Researcher: The target is a DUF2294 family protein from Thermoleophilia, possibly just one domain.

Target sequence: MQGADVPLEGPDLTEAISAAMIALYARVYDHDRTSAITYINEDVVVCILKDILTSEETRLVAEGLHGAVIDKRVAFQTETEDEFTAAIERLTQRRVVAFMSANQTSPGIASELFFLEPRDPAEPAVSALVDV

Starting binder: MDYIQMQMFVKDPDKIKEYIREFLRLSPDNFSFPNPDEAEIDLEKDEEEGIIKVTVSYDGKKIKVTVQLIKN

Predicted starting complex, target first:
Amino acid sequence: MQGADVPLEGPDLTEAISAAMIALYARVYDHDRTSAITYINEDVVVCILKDILTSEETRLVAEGLHGAVIDKRVAFQTETEDEFTAAIERLTQRRVVAFMSANQTSPGIASELFFLEPRDPAEPAVSALVDV
Amino acid sequence: MDYIQMQMFVKDPDKIKEYIREFLRLSPDNFSFPNPDEAEIDLEKDEEEGIIKVTVSYDGKKIKVTVQLIKN
């Protein structure tokens, strides 16, 4: 994998993003069995992560204690949002303008979407005026 | 399913509805929502917590998203 200053494209980019998200999940959530797949739809990076629960969290879910697992994940996301968006900005060389995180405990799946600043600065002024 | 939690971090609060609809269109089946273009999206600002609470609803189904502003 090339360094952060060299732009990646296509499958090399999406594979690098998946690897970065897996590494972040392994460090942030203390769990190293997570798998990820990434694709980019125009200005949106979509990363789907599976097997996101630790062995302890899996046991809690089996005991019906889903809320405790969700609360822990929400707290970590709030504290680590900057690390996730910084990784995407480094790899894509584009600004992240919004980050959406959805987490499920049964099955343990997460969806991480990063909304990127659009690339068309030369578009007609009409496009620039349609902001909502 | 009640075991799903959603959070958003956004720079421009005027774009929240647009990004939520895009999320719903692009989400995998586990997080999908029926008719994302027709879903009602209601925002409520919680000035004490500095967050925006969003409710997305369609045909009796509701999801909630907690939204925080991120620094530029």

Modeller: All structures and binding effects here are computed, not measured.

Researcher: The first candidate makes p.Phe9Leu and p.Phe23Glu in the binder. Strand residue Phe9 packs against target Thr78, Glu81 and Phe99, and helix residue Phe23 against target Met100, Ala102 and Leu113.

Modeller: It is predicted to bind far worse, with no reliable placement. Burying a charge among nonpolar residues is probably costly, though Leu9 may contribute. The starting design remains the template, the best so far, on which each candidate builds.

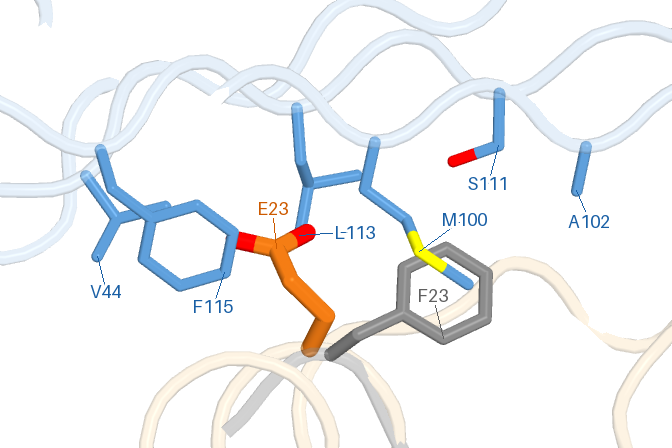
Overlaid on the earlier pose, p.Phe23Glu appears by target Met100, Ala102 and Leu113, with the old side chain gray, the new orange and target residues blue. In every panel, a dashed line is a polar contact in that particular model; the text goes by what most predictions agree on, which may be fewer bonds.

Researcher: What about p.Gln5Asn with p.Glu18Pro? Strand residue Gln5 touches target Ile70 and Val74 and pairs with Asn103's backbone; helix residue Glu18 has no steady contact.

Modeller: Predicted affinity rises, so both enter the template. Asn5 keeps those contacts and Pro18 makes none. Binder Tyr19, Ile20 and Leu26 gain contacts with target Val97, Met100 and Tyr39, respectively. The helix may settle better, but neither substitution can be credited alone.

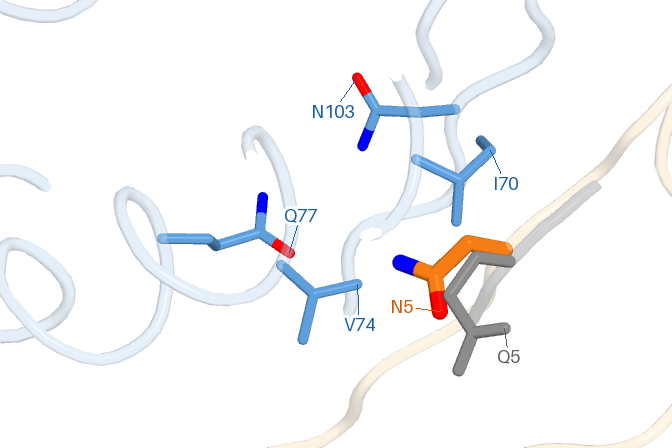
Here p.Gln5Asn sits beside target Ile70, Val74, Gln77 and Asn103.

Researcher: Next come p.Ile20Val and p.Asn72Ser. Ile20 meets target Met100, while terminal Asn72 grazes target Arg95.

Modeller: Computed binding goes down. Neither replacement holds a contact; valine may be too short to reach the methionine.

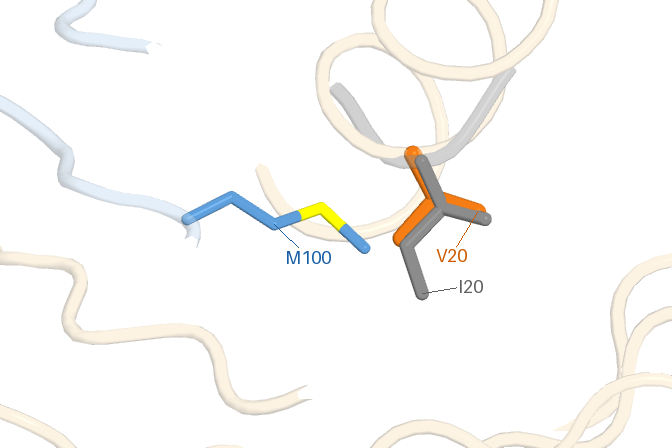
The view shows p.Ile20Val with target Met100.

Researcher: And p.Tyr19Arg, p.Phe23Tyr and p.Phe31Gly? Tyr19 covers target Val97, Ala98 and Phe115. Phe23 lies over target Met100, Ala102, Ser111 and Leu113, and loop residue Phe31 over target residues 102–104 and 109–111.

Modeller: Predicted affinity falls sharply. On the target, Arg19 retains only Phe115, Tyr23 loses Ala102 but hydrogen-bonds to Ser111, and Gly31 holds nothing. Lost aromatic packing probably outweighs the new bond.

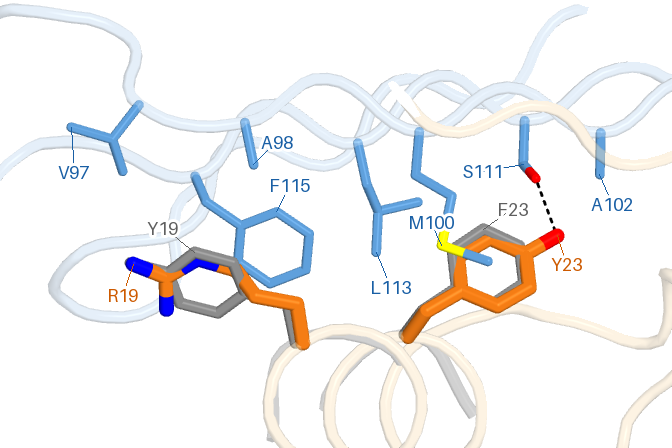
Target Val97, Met100, Ser111 and Phe115 accompany p.Phe23Tyr and p.Tyr19Arg.

Researcher: Consider p.Phe9Met, p.Tyr19Ile and p.Val65Ser. Phe9 and Tyr19 touch target Phe99 and Phe115, respectively, and strand residue Val65 touches target Met100.

Modeller: This is predicted to bind much worse, and its position is uncertain. Removing two rings and a nonpolar contact plausibly weakens the interface core.

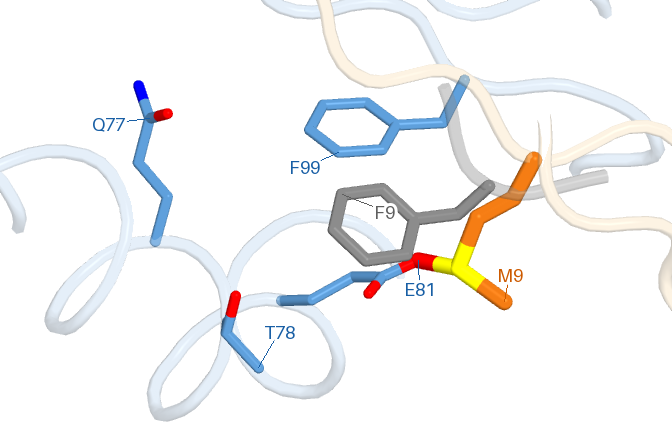
Target Thr78, Glu81 and Phe99 surround p.Phe9Met.

Researcher: How about p.Phe9Ala with p.Lys11Tyr? Phe9 packs on target Thr78, Glu81 and Phe99; loop residue Lys11 bonds to the backbone of target Val96 and Val97, near positively charged Arg95.

Modeller: Computed binding drops steeply. Tyr11 removes the like-charge pairing and hydrogen-bonds to target Arg95, but Ala9 keeps only its backbone bond. Strand pairing apparently cannot replace the ring's packing.

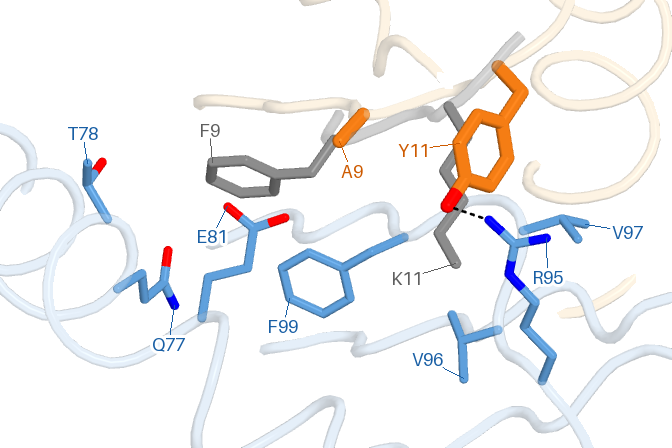
Both p.Phe9Ala and p.Lys11Tyr appear with target Arg95, Val97 and Phe99.

Researcher: Take p.Ile4Glu, p.Gln7Leu and p.Lys11Glu. Along the first strand, Ile4 touches target Gln104, Gln7 hydrogen-bonds to target Thr78, and Lys11 follows near target Arg95.

Modeller: Predicted affinity is far lower, with no convincing arrangement. Glutamate might suit the arginine, but leucine cannot make Gln7's side-chain bond. The individual effects remain unresolved.

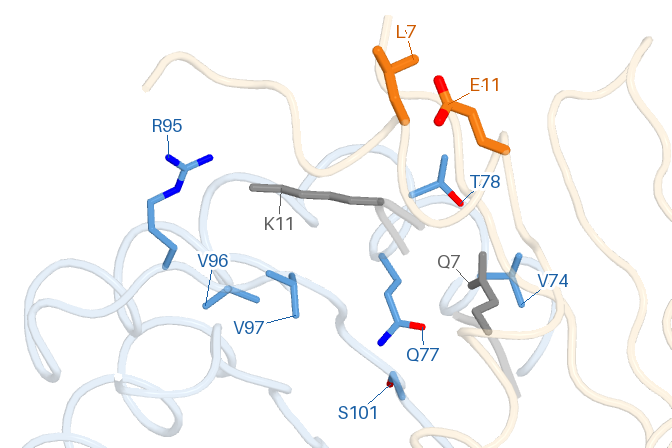
Laid onto the earlier pose, p.Gln7Leu and p.Lys11Glu appear with target Thr78 and Arg95.

Researcher: What of p.Glu22Phe, p.Phe23Ile and p.Phe31Tyr? Helix residue Glu22 touches target Phe115, while both phenylalanines reach target Ala102 and Ser111.

Modeller: The candidate is predicted to bind far worse. Phe22 adds target Val44, but Ile23 gives up Ala102 and Ser111 while gaining Phe115, and Tyr31 has no lasting contact. Uncovering that patch is a likely cost.

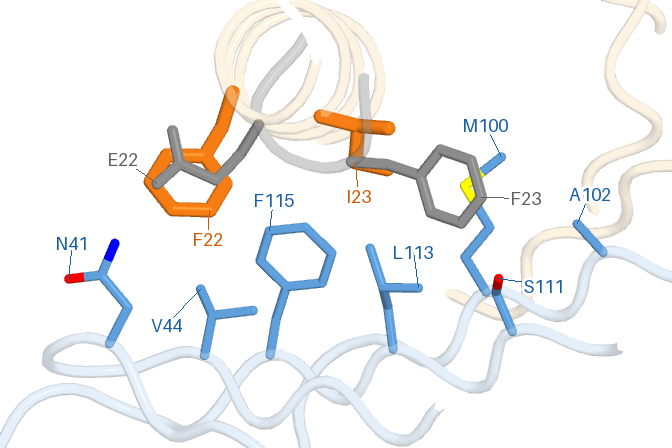
Target Val44, Met100, Leu113 and Phe115 frame p.Phe23Ile and p.Glu22Phe.

Researcher: Then p.Asp2Thr, p.Phe9Leu and p.Ile20Leu? Asp2 has no steady partner, Phe9 rests against target Thr78, Glu81 and Phe99, and Ile20 against target Met100.

Modeller: Computed binding goes far down, leaving no dependable pose. Every candidate replacing Phe9 has fared badly, suggesting its ring matters, though it never changes alone.

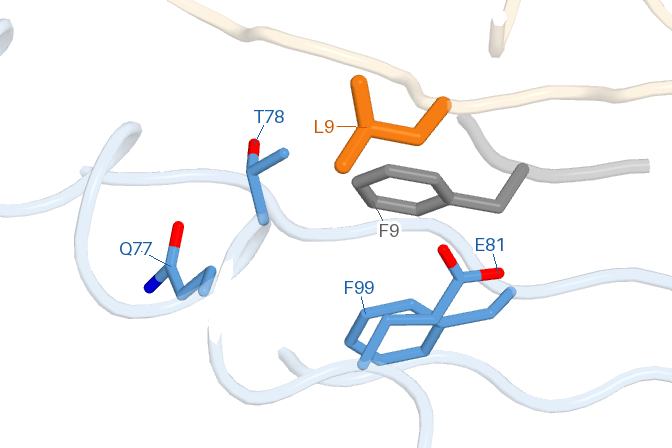
Here p.Phe9Leu faces target Thr78, Glu81 and Phe99.

Researcher: Now p.Tyr3Gly, p.Glu22Lys and p.Leu69Pro. Loop residue Tyr3 touches target His66 and pairs with Thr105's backbone, Glu22 meets target Phe115, and Leu69, in the last strand, has no steady contact.

Modeller: This is predicted to bind better, and all three join the template. Gly3 loses target His66 but adds a backbone bond to Thr105, Lys22 keeps Phe115, and Pro69 brushes Glu81. Binder Ile70 now packs on target Val96 and Ala98, and binder Lys71 bonds to target Thr78's backbone. Proline may steer the tail into place, though nothing isolates its effect.

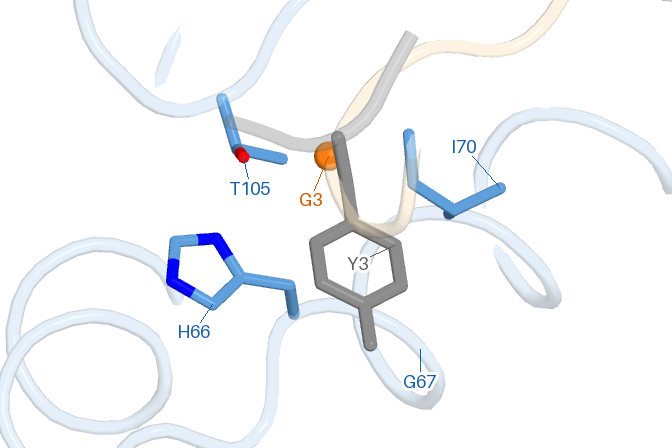
The close-up shows p.Tyr3Gly near target His66 and Thr105.

Researcher: What about p.Ser27Met and p.Ile70Leu? In the binder's loops, Ser27 hydrogen-bonds to target Ser111, and Ile70 touches target Val96 and Ala98.

Modeller: Predicted affinity falls. Met27 trades the bond for packing on target Ser111 and Leu113, and Leu70 shifts to target Glu81 and Val97. Binder Phe23 also loses contacts, so the fit may be disturbed.

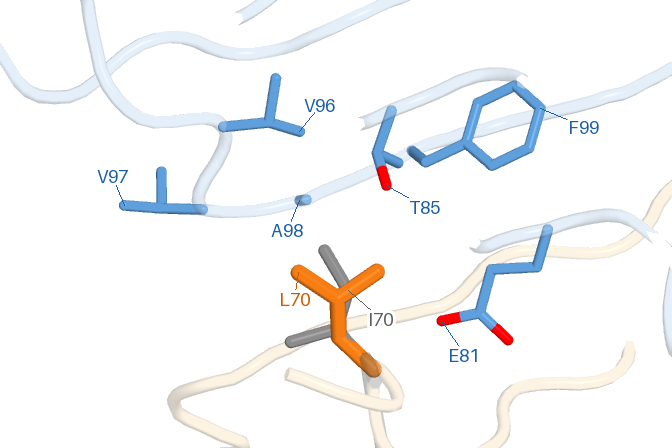
Binder p.Ile70Leu appears with target Glu81, Val96, Val97 and Ala98.

Researcher: Suppose p.Ser27Met and p.Ile70Leu come with p.Asp2Asn, where Asp2 just brushes target His66.

Modeller: Against the template, computed binding again goes down. Asn2 hydrogen-bonds to target Thr105 and Ser106, but Met27 only skims target Ser111 and Leu70 shifts as before. The new bonds apparently cannot offset that pair.

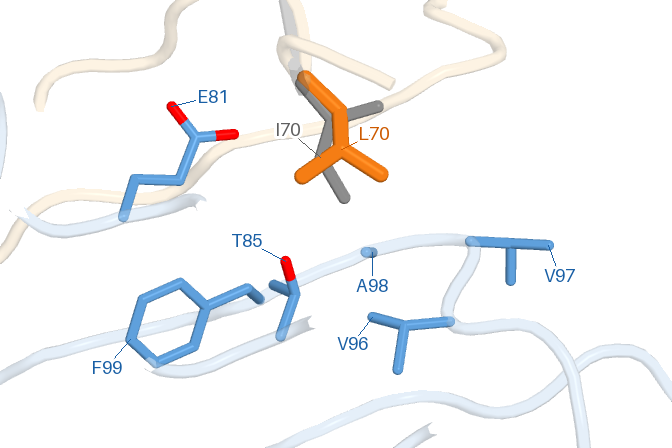
Target Glu81, Val97 and Phe99 flank binder p.Ile70Leu.

Researcher: Next are p.Met8Tyr, p.Tyr19Asp and p.Val65Ile. Strand residues Met8 and Val65 both touch target Met100; Tyr19 covers target Val97, Ala98 and Phe115.

Modeller: Predicted affinity plunges, and no pose is trustworthy. Aspartate likely suits that nonpolar patch poorly, and the larger side chains may crowd the methionine.

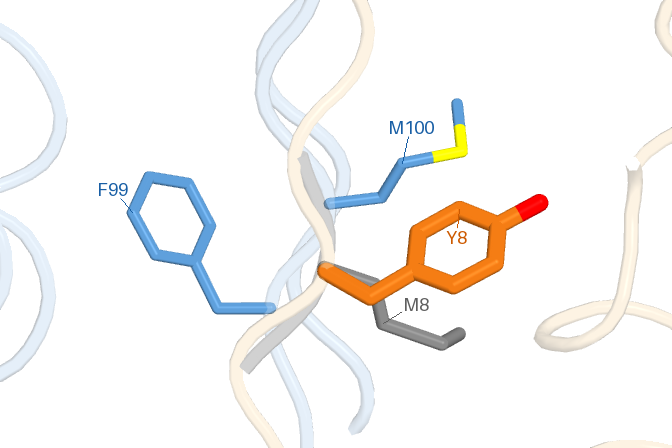
Here p.Met8Tyr lies by target Phe99 and Met100.

Researcher: And p.Val10Phe, p.Phe31Gln and p.Lys71Tyr? Strand residue Val10 touches target Ala98, Phe31 spans the patch around target Gln104, and Lys71 bonds to target Thr78 and Glu81.

Modeller: It is predicted to bind much worse, without a credible placement. Losing Phe31's broad packing is one plausible cause, crowding at position 10 another.

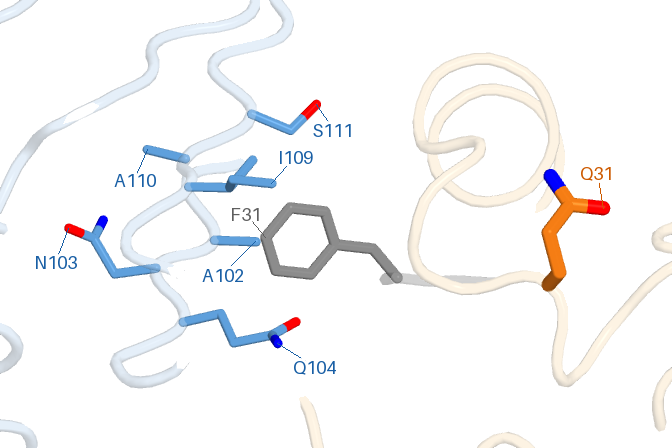
Superimposed on the earlier pose, p.Phe31Gln appears with target Ala102, Gln104 and Ile109.

Researcher: Consider p.Ile4Leu, p.Gln7Arg and p.Pro28Gln. Ile4 touches target Gln104, Gln7 hydrogen-bonds to target Val74, Gln77 and Thr78, and loop residue Pro28 packs on target Ile48.

Modeller: Computed binding declines. Leu4 keeps its contact, but of those bonds Arg7 retains only the one to Thr78, and Gln28 lets go of Ile48. Either loss could matter.

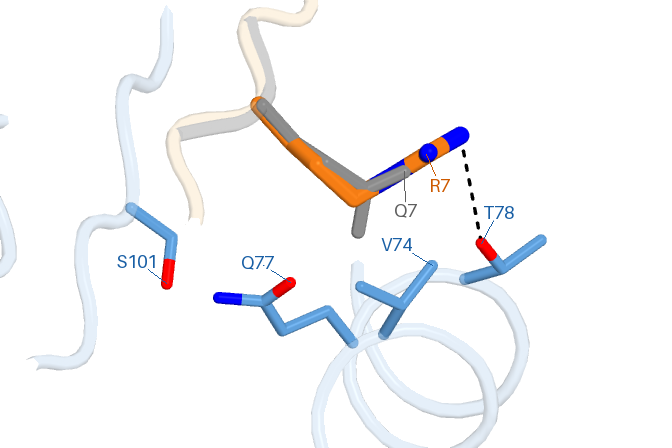
Target Val74, Gln77, Thr78 and Ser101 border p.Gln7Arg.

Researcher: What about p.Pro28Lys with p.Phe31Tyr? Pro28 rests on target Ile48, and Phe31 on target residues 102–104 and 109–111.

Modeller: Predicted affinity falls. Lys28 makes no steady contact. Tyr31 hydrogen-bonds to target Ala102 and Ser111 but packs only on Gln104 and Ser111, so its hydroxyl may hinder a snug fit.

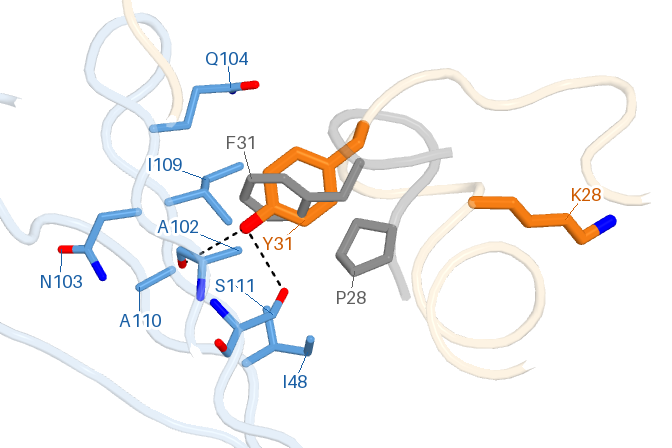
Both p.Phe31Tyr and p.Pro28Lys appear with target Ile48, Gln104 and Ser111.

Researcher: And p.Met6Tyr with p.Tyr19Leu? Strand residue Met6 touches target Met100 and Ala102; Tyr19 touches target Val97, Ala98 and Phe115.

Modeller: The pair is predicted to bind worse. Tyr6 keeps both partners, but Leu19 holds only target Phe115, and binder Phe23 and Leu26 lose contacts. The helix probably sits less closely.

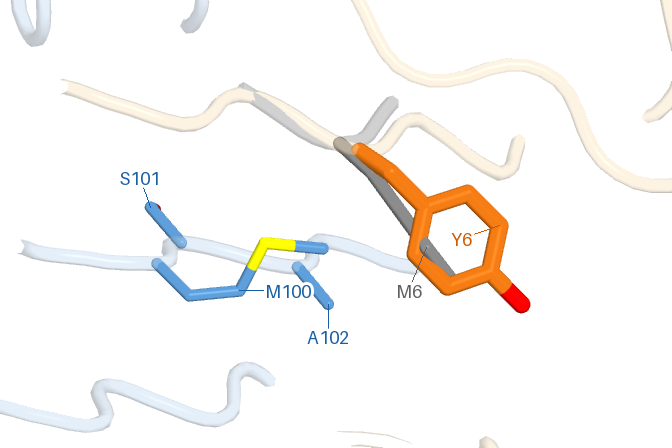
The view places p.Met6Tyr by target Met100, Ser101 and Ala102.

Researcher: Which design is best overall, and what does this target want?

Modeller: The best carries p.Tyr3Gly, p.Gln5Asn, p.Glu18Pro, p.Glu22Lys and p.Leu69Pro. It is predicted to bind far better than the start, with a confidently modelled interface.

Final binder: MDGINMQMFVKDPDKIKPYIRKFLRLSPDNFSFPNPDEAEIDLEKDEEEGIIKVTVSYDGKKIKVTVQPIKN

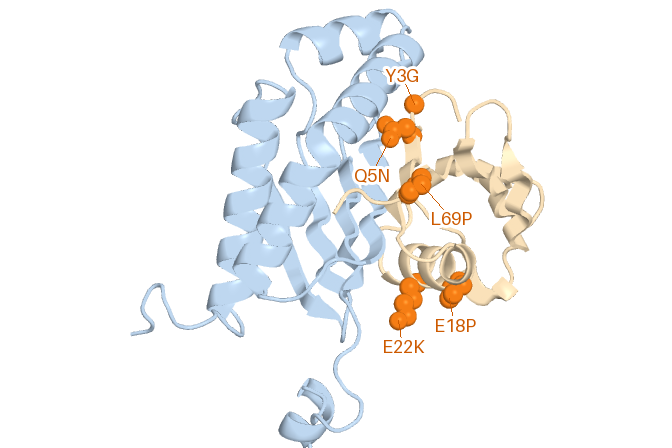
The final complex shows the target pale blue, the binder pale orange and the changed side chains as orange spheres.

Modeller: The predictions favor a binder strand paired with the target's backbone from Val97 to Thr105, with Gln7 hydrogen-bonding to the neighboring target helix. They favor aromatic rings at binder Phe9, Tyr19, Phe23 and Phe31, and nonpolar Met6, Met8, Ile20 and Val65 around target Met100. At the edges, they favor keeping binder Leu26, Ser27, Pro28 and Ile70 for their close packing or, with serine, a hydrogen bond.

Because substitutions always come in groups, these preferences are inferences. The predictions disfavor shrinking the four rings, adding hydroxyls at 23 or 31, placing charges on the target's nonpolar face, and trading broad packing for isolated hydrogen bonds.